The target is a bacterial alpha-L-rhamnosidase N-terminal domain-containing protein from Bacillota, possibly a single domain of it.

Target sequence: MVLPITKSARRFGYIIWNRSKNPEVEKMLDGLTTVKVYLNGFYLGEKKIDRKYYRISLGYKFTRALPEDAKFYVLKLEDKNKLKVECE

Starting nanobody binder, numbered sequentially along the chain: QVQLQESGGGLVQPGGSLTLSCAASGYTFSDYNMGWFRQAPGKENEGVAAIFAIGDPTTYADSVKGRFTISRDNAKDTVYLRMNSLKPEDTAIYYCASKRSGGRGSRGSIYWGQGTQVTVSS

Backbone model:
Amino acid sequence: MVLPITKSARRFGYIIWNRSKNPEVEKMLDGLTTVKVYLNGFYLGEKKIDRKYYRISLGYKFTRALPEDAKFYVLKLEDKNKLKVECE
Amino acid sequence: QVQLQESGGGLVQPGGSLTLSCAASGYTFSDYNMGWFRQAPGKENEGVAAIFAIGDPTTYADSVKGRFTISRDNAKDTVYLRMNSLKPEDTAIYYCASKRSGGRGSRGSIYWGQGTQVTVSS
Repeated sequence: MVLPITKSARRFGYIIWNRSKNPEVEKMLDGLTTVKVYLNGFYLGEKKIDRKYYRISLGYKFTRALPEDAKFYVLKLEDKNKLKVECE
Repeated sequence: QVQLQESGGGLVQPGGSLTLSCAASGYTFSDYNMGWFRQAPGKENEGVAAIFAIGDPTTYADSVKGRFTISRDNAKDTVYLRMNSLKPEDTAIYYCASKRSGGRGSRGSIYWGQGTQVTVSS
């Protein structure tokens, strides 16, 4: 699934979704409180799913290190709790 | 063609230190995120450390934080893993890994080295 990398998400280090616009993210993460995050194939650690603000922290130092031509996160959940994050 | 060659593995006593090197060739090194993985017998491949191409931010597995340091030298096309305070649990084959940073990074595959053995034993 695909989410835009907003200016806010890049600046503050998040994957951010909208509950009404992105119900597929809620469905994908259903039943989970944390995910093991892999960014560009490399492990970032186990991260909390913030359901109050609909976000997962990647860390601002990593999101600001994404190339400027990266416009979208591409998300895939593997093995029940491994969140694979790529950029397009 | 991309090639990654690890070196610096060996036998070391508990509490000892080793530095692994991974020499890269066949691509523009500075465009690539680099990392180290390890695999012990009977265990899954485990991410150990990574350094990202832009700004050099680093991340570490909890089991190695404070003991291991990843760094890169873009002039030598080399990534390093300095391992201090080694424990028997660190015994594994260590693999260098590389993947292109960028919006098109999802198009590329991870490149793997052949691995170097680290054994921590009395």

All structures and outcomes here are computed predictions, not laboratory measurements.

## Trial 1: position 97

With asparagine in place of Ala97, the binder is predicted to be far inferior. Ala97, in CDR3, rests against the target's Phe42, which the larger, polar asparagine only grazes. The pose shifts, and although new polar contacts form elsewhere, the binder's Asn33 and Phe52 also lose their packing on Phe42.

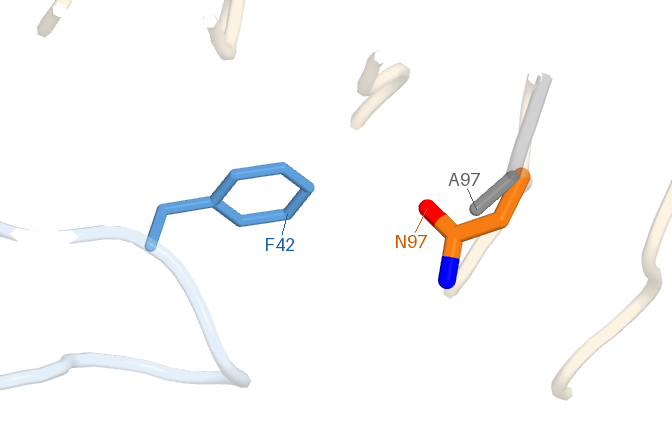
Asparagine (orange) in place of Ala97 (gray) beside the target's Phe42 (blue), with the old binder overlaid on the new pose. Only one of the repeated predictions is pictured each time, with dashes for its possible hydrogen bonds; the text follows the consensus of the predictions, so the two can differ.

## Trial 2: position 50

Isoleucine in place of Ala50 sharply decreases predicted affinity. This CDR2 alanine also lies against the target's Phe42, and the variant finds no reliable pose. There is probably too little room for a branched side chain.

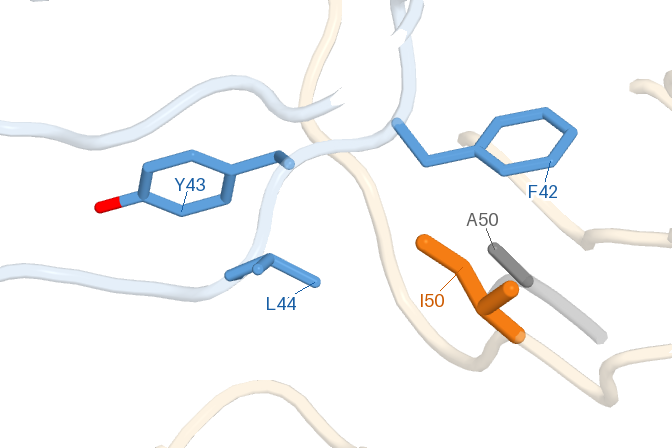
Isoleucine in place of Ala50, with the target's Phe42, Tyr43 and Leu44.

## Trial 3: position 52

For glutamate in place of Phe52, predicted binding moves steeply downward. The CDR2 phenylalanine sits among the target's Leu39, Phe42, Leu44 and Phe62. The variant cannot be placed with confidence, plausibly because burying a charge in this hydrophobic patch is costly.

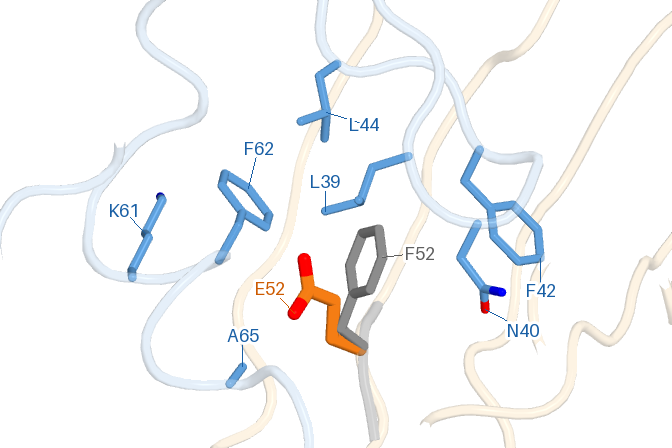
Glutamate in place of Phe52, overlaid on the earlier pose near the target's Leu39, Phe42, Leu44 and Phe62.

## Trial 4: positions 52 and 110

Following the introduction of tyrosine in place of Phe52 and arginine in place of Ile110, predicted binding is reduced. Tyr52 hydrogen-bonds to the target backbone at Leu39 and Phe42 but no longer packs on Phe42. Arg110, in CDR3, keeps the contact with the target's Gly41 and adds a hydrogen bond to its backbone. The new bonds may not repay the lost packing, though neither change is tested alone.

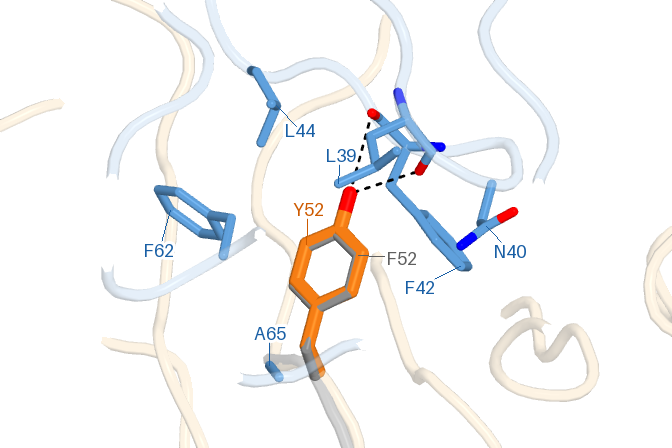
Tyrosine in place of Phe52, with the target's Leu39, Phe42, Leu44 and Phe62.

## Trial 5: positions 54 and 59

Serine in place of Ile54 and proline in place of Thr59 give a much poorer binder in the prediction. In the parent sequence, these CDR2 residues cover the target's Ala65 and Pro67, and Leu44 and Phe62, respectively. No dependable pose remains. Serine offers less nonpolar surface and proline may distort the backbone, so either could be responsible.

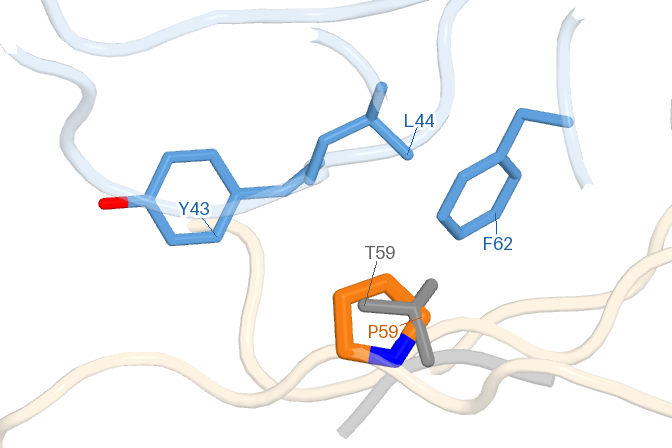
Proline in place of Thr59, with the target's Tyr43, Leu44 and Phe62.

## Trial 6: positions 57 and 106

Alanine in place of Pro57, with isoleucine in place of Ser106, lowers expected affinity. Ala57 still meets the target's Lys61 and Phe62 but gives up Ala65, and the binder's Ile54 loses the target's Pro67. Ile106, in CDR3, reaches the target's Val74, and the binder's Ala61 gains contact with the target's Tyr43. Thinner CDR2 packing may outweigh these gains.

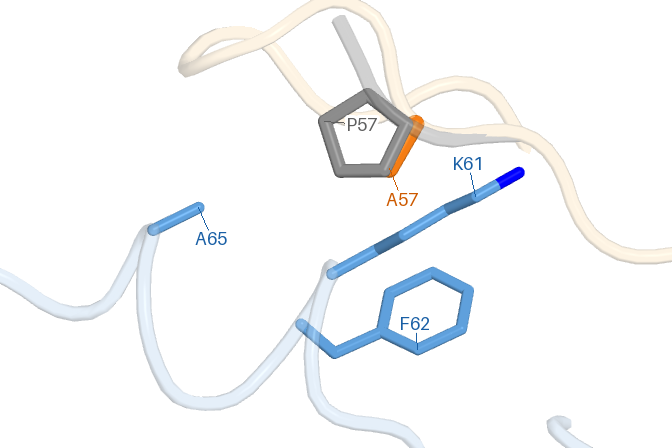
Alanine in place of Pro57, with the target's Lys61, Phe62 and Ala65.

## Trial 7: positions 58, 101 and 104

With phenylalanine in place of Thr58, leucine in place of Ser101 and tyrosine in place of Arg104, the computed trend in binding is strongly downward. The original residues, in CDR2 and CDR3, only skim the target, yet the variant has no trustworthy pose. The contacts do not explain why.

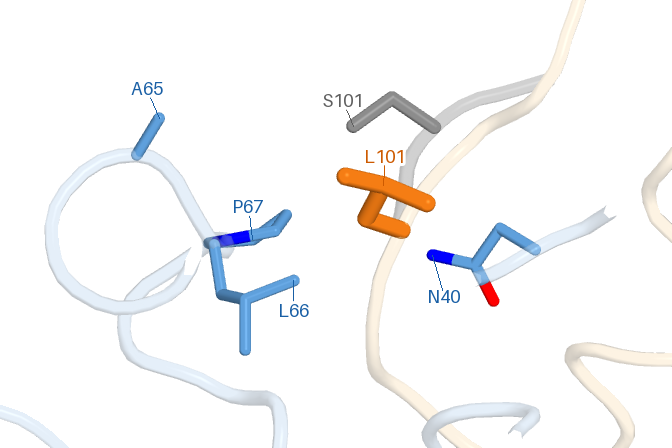
Leucine in place of Ser101, with the target's Asn40, Ala65, Leu66 and Pro67.

## Trial 8: position 50

With phenylalanine in place of Ala50, modelled binding is greatly reduced. The alanine's contact with the target's Phe42 gives way to an uncertain pose. Since isoleucine behaves likewise, size is the likely obstacle.

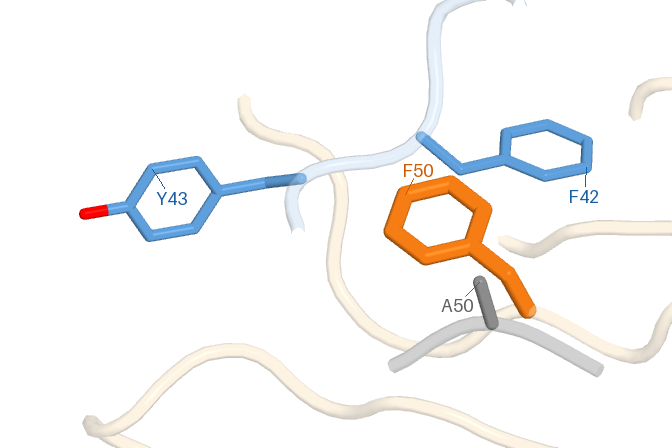
Phenylalanine in place of Ala50, with the target's Phe42 and Tyr43.

## Trial 9: positions 33 and 35

Carrying serine in place of Asn33 and histidine in place of Gly35, the binder is expected to be far inferior. In CDR1, Asn33 hydrogen-bonds to the target's Asn40 and packs on Phe42, which Gly35 just brushes. The variant has no convincing pose, perhaps because serine is too short or histidine crowds the ring.

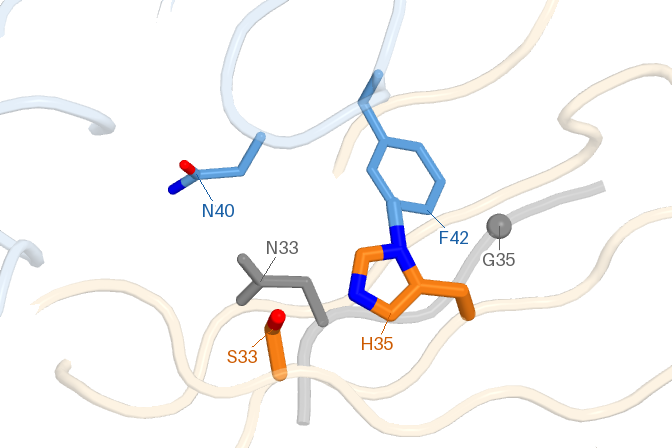
Serine in place of Asn33 and histidine in place of Gly35, with the target's Asn40 and Phe42.

## Trial 10: position 35

Tryptophan in place of Gly35 greatly decreases computed affinity, and the pose becomes unreliable. Glycine contributes little contact, so its value is probably the space it leaves for the target's Phe42.

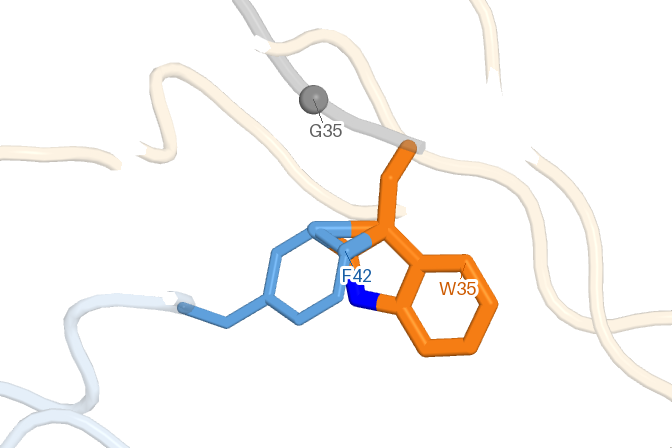
Tryptophan in place of Gly35, with the target's Phe42.

## Trial 11: positions 52, 57 and 103

Asparagine in place of Phe52, aspartate in place of Pro57 and arginine in place of Gly103 send predicted binding far downward. No clear pose survives. The CDR2 changes set polar groups against largely nonpolar target surface, while arginine may disturb the backbone hydrogen bond between CDR3's Gly103 and the target's Glu88.

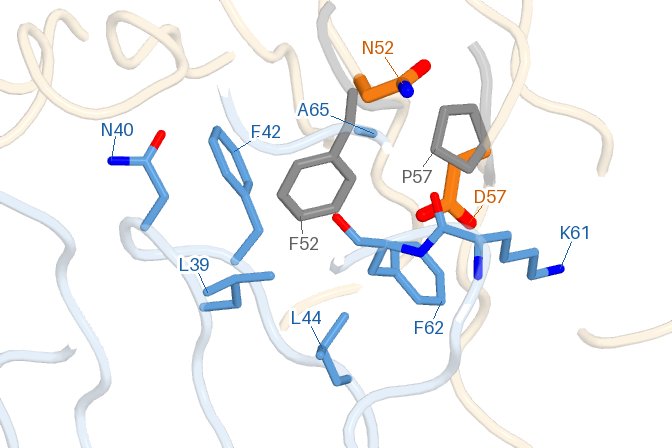
Asparagine in place of Phe52 and aspartate in place of Pro57, overlaid on the earlier pose near the target's Phe42, Lys61 and Phe62.

## Trial 12: positions 35, 54 and 103

With phenylalanine in place of Gly35 and tyrosine in place of both Ile54 and Gly103, expected binding is much reduced. Phe35 packs on the target's Phe42, but the binder's Asn33, Phe37 and Phe52 all lose that ring, suggesting that the added bulk displaces them. Tyr54 retains the target's Ala65 and Pro67, whereas Tyr103 forfeits the bond to Glu88. The effects cannot be separated.

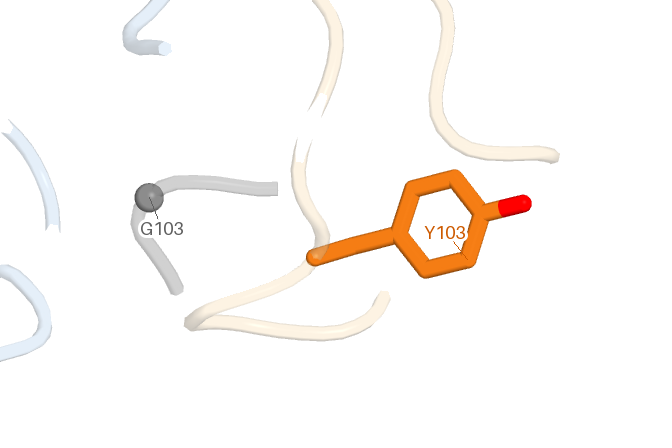
Tyrosine in place of Gly103, with the old binder overlaid on the new pose and no target residue near enough to draw.

## Trial 13: positions 99 and 110

With arginine in place of Lys99 and methionine in place of Ile110, the binder is predicted to be superior. Arg99, in CDR3, preserves the salt bridge to the target's Glu86 and the packing on Phe42, and hydrogen-bonds to the backbone of Asn40. Flexible Met110 reaches the target's Phe42 as well as Gly41, although the binder's Ala97 loses its contact with the ring. Either change may help, and both enter the parent sequence.

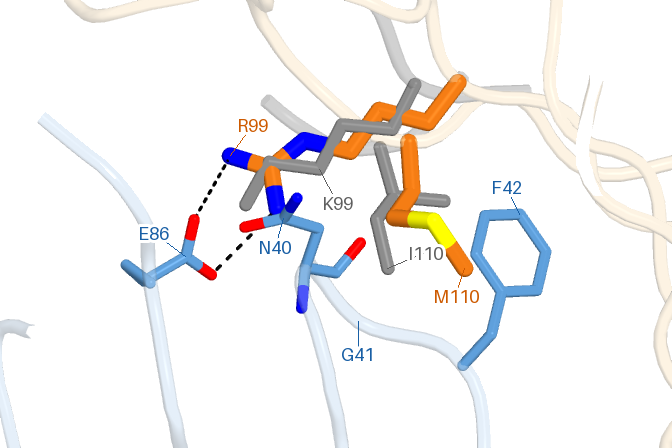
Arginine in place of Lys99 and methionine in place of Ile110, with the target's Asn40, Gly41, Phe42 and Glu86.

## Trial 14: positions 32, 100 and 101

Histidine in place of both Tyr32 and Arg100, with alanine in place of Ser101, increases modelled affinity. Position 32 in CDR1 and position 100 in CDR3 make no lasting target contact before or after, and position 101 still only grazes the target's Pro67. The contacts leave the gain unexplained. All three changes are carried forward.

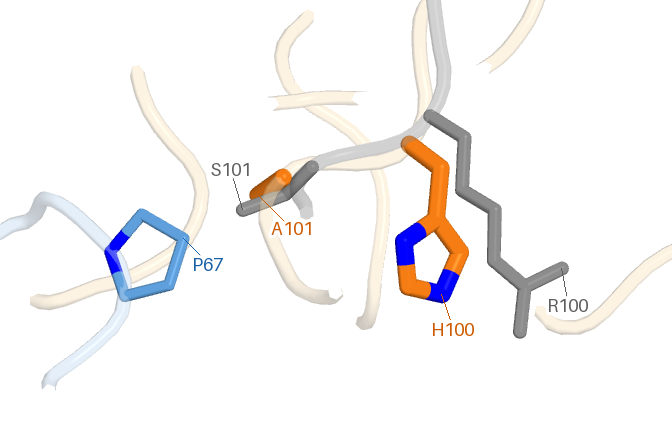
Alanine in place of Ser101 and histidine in place of Arg100, with the target's Pro67.

## Trial 15: positions 102 and 104

For lysine in place of both Gly102 and Arg104, predicted binding stays about level. Lys102 brushes the target's Pro67 as glycine does, and Lys104 loses a faint contact with Asp69. These CDR3 positions appear peripheral here, and the parent sequence stands.

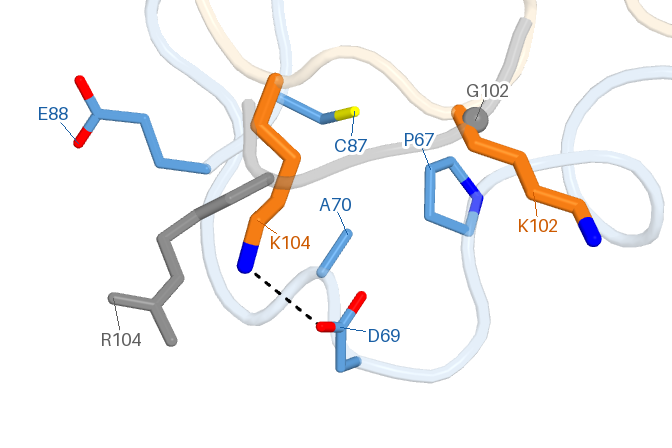
Lysine in place of Gly102 and Arg104 near the target's Pro67 and Asp69, with the old binder overlaid on the new pose.

## Trial 16: position 105

With tyrosine in place of Gly105, computed binding is essentially unaltered. This CDR3 glycine lightly touches the target's Cys87 and Glu88, while tyrosine finds no steady partner, so little seems to be at stake. The change is not kept.

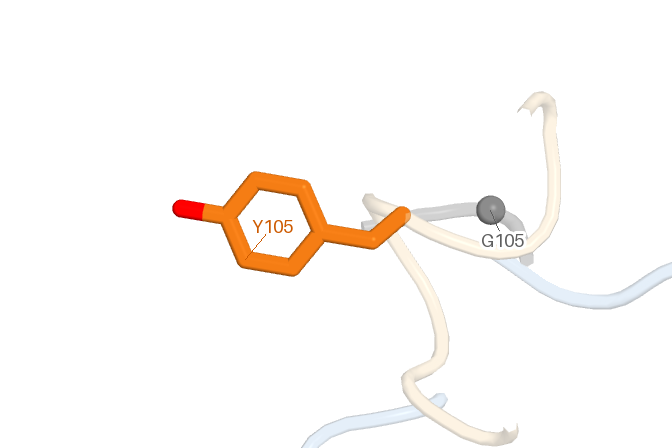
Tyrosine in place of Gly105, with the old binder overlaid on the new pose and no target residue within drawing range.

## Trial 17: position 52

With aspartate in place of Phe52, the predicted binder is far inferior. The phenylalanine, now also touching the target's Ala65, is exchanged for a short, charged side chain, and no credible pose results. As with glutamate, the hydrophobic patch seems unable to accommodate an acid.

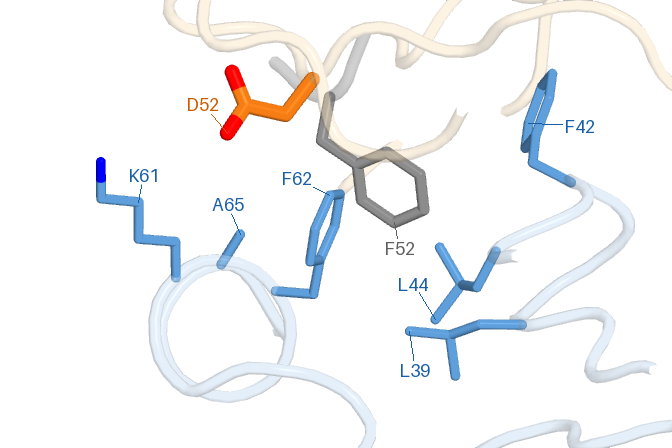
Aspartate in place of Phe52, overlaid on the earlier pose near the target's Leu39, Phe42, Leu44 and Phe62.

## Trial 18: position 103

Alanine in place of Gly103 increases predicted affinity. In this parent sequence the glycine only skims the target's Pro67 and Asp69. Alanine lightly touches Asn40 and Cys87 instead, and the binder's Phe52 gains packing on the target's Asn40. The methyl group may steady CDR3, and the change is retained.

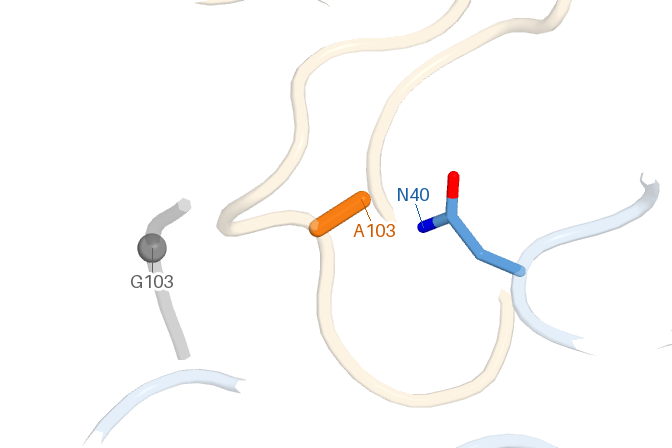
Alanine in place of Gly103 near the target's Asn40, with the old binder overlaid on the new pose.

## The resulting design

The best design combines the changes of trials 13, 14 and 18. It has a confidently modelled interface and is predicted to bind far better than the starting nanobody.

Final sequence: QVQLQESGGGLVQPGGSLTLSCAASGYTFSDHNMGWFRQAPGKENEGVAAIFAIGDPTTYADSVKGRFTISRDNAKDTVYLRMNSLKPEDTAIYYCASRHAGARGSRGSMYWGQGTQVTVSS

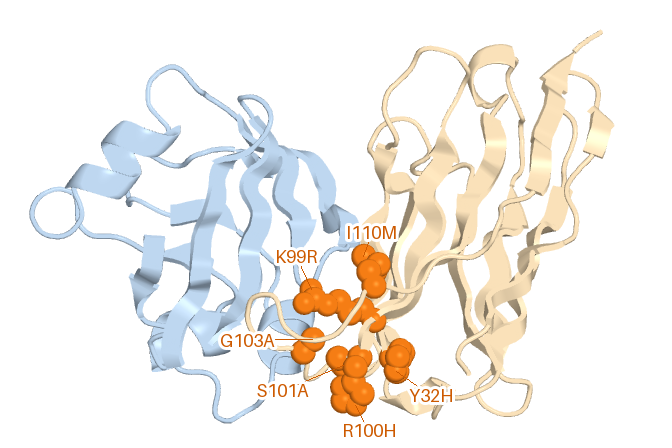
The whole final complex, with the target pale blue, the binder pale orange and the side chains that differ from the start as orange spheres.

## What the predictions favor

The interface centres on the target's Phe42, enclosed by the binder's Asn33, Phe37, Ala50, Phe52, Arg99 and Met110. The predictions favor phenylalanine at binder position 52, spanning the target's Leu39, Phe42, Leu44 and Phe62, and small residues at binder positions 35, 50 and 97. The binder's Ile54, Pro57 and Thr59 extend the packing across the target's Leu44, Lys61, Phe62 and Ala65, although their changes are tested only in combination.

Around this core, the predictions favor polar partners. The binder's Asn33 and Arg99 hydrogen-bond to the target's Asn40, and Arg99 pairs with Glu86. In the final model, the binder's Arg104, Arg107 and Glu44 also form salt bridges with the target's Asp69, Glu88 and Lys82, respectively, and alanine is preferred to glycine at binder position 103. The changes to avoid are an acid at binder position 52, bulk in the space left for the target's Phe42, and new hydrogen bonds gained at the expense of packing on that ring.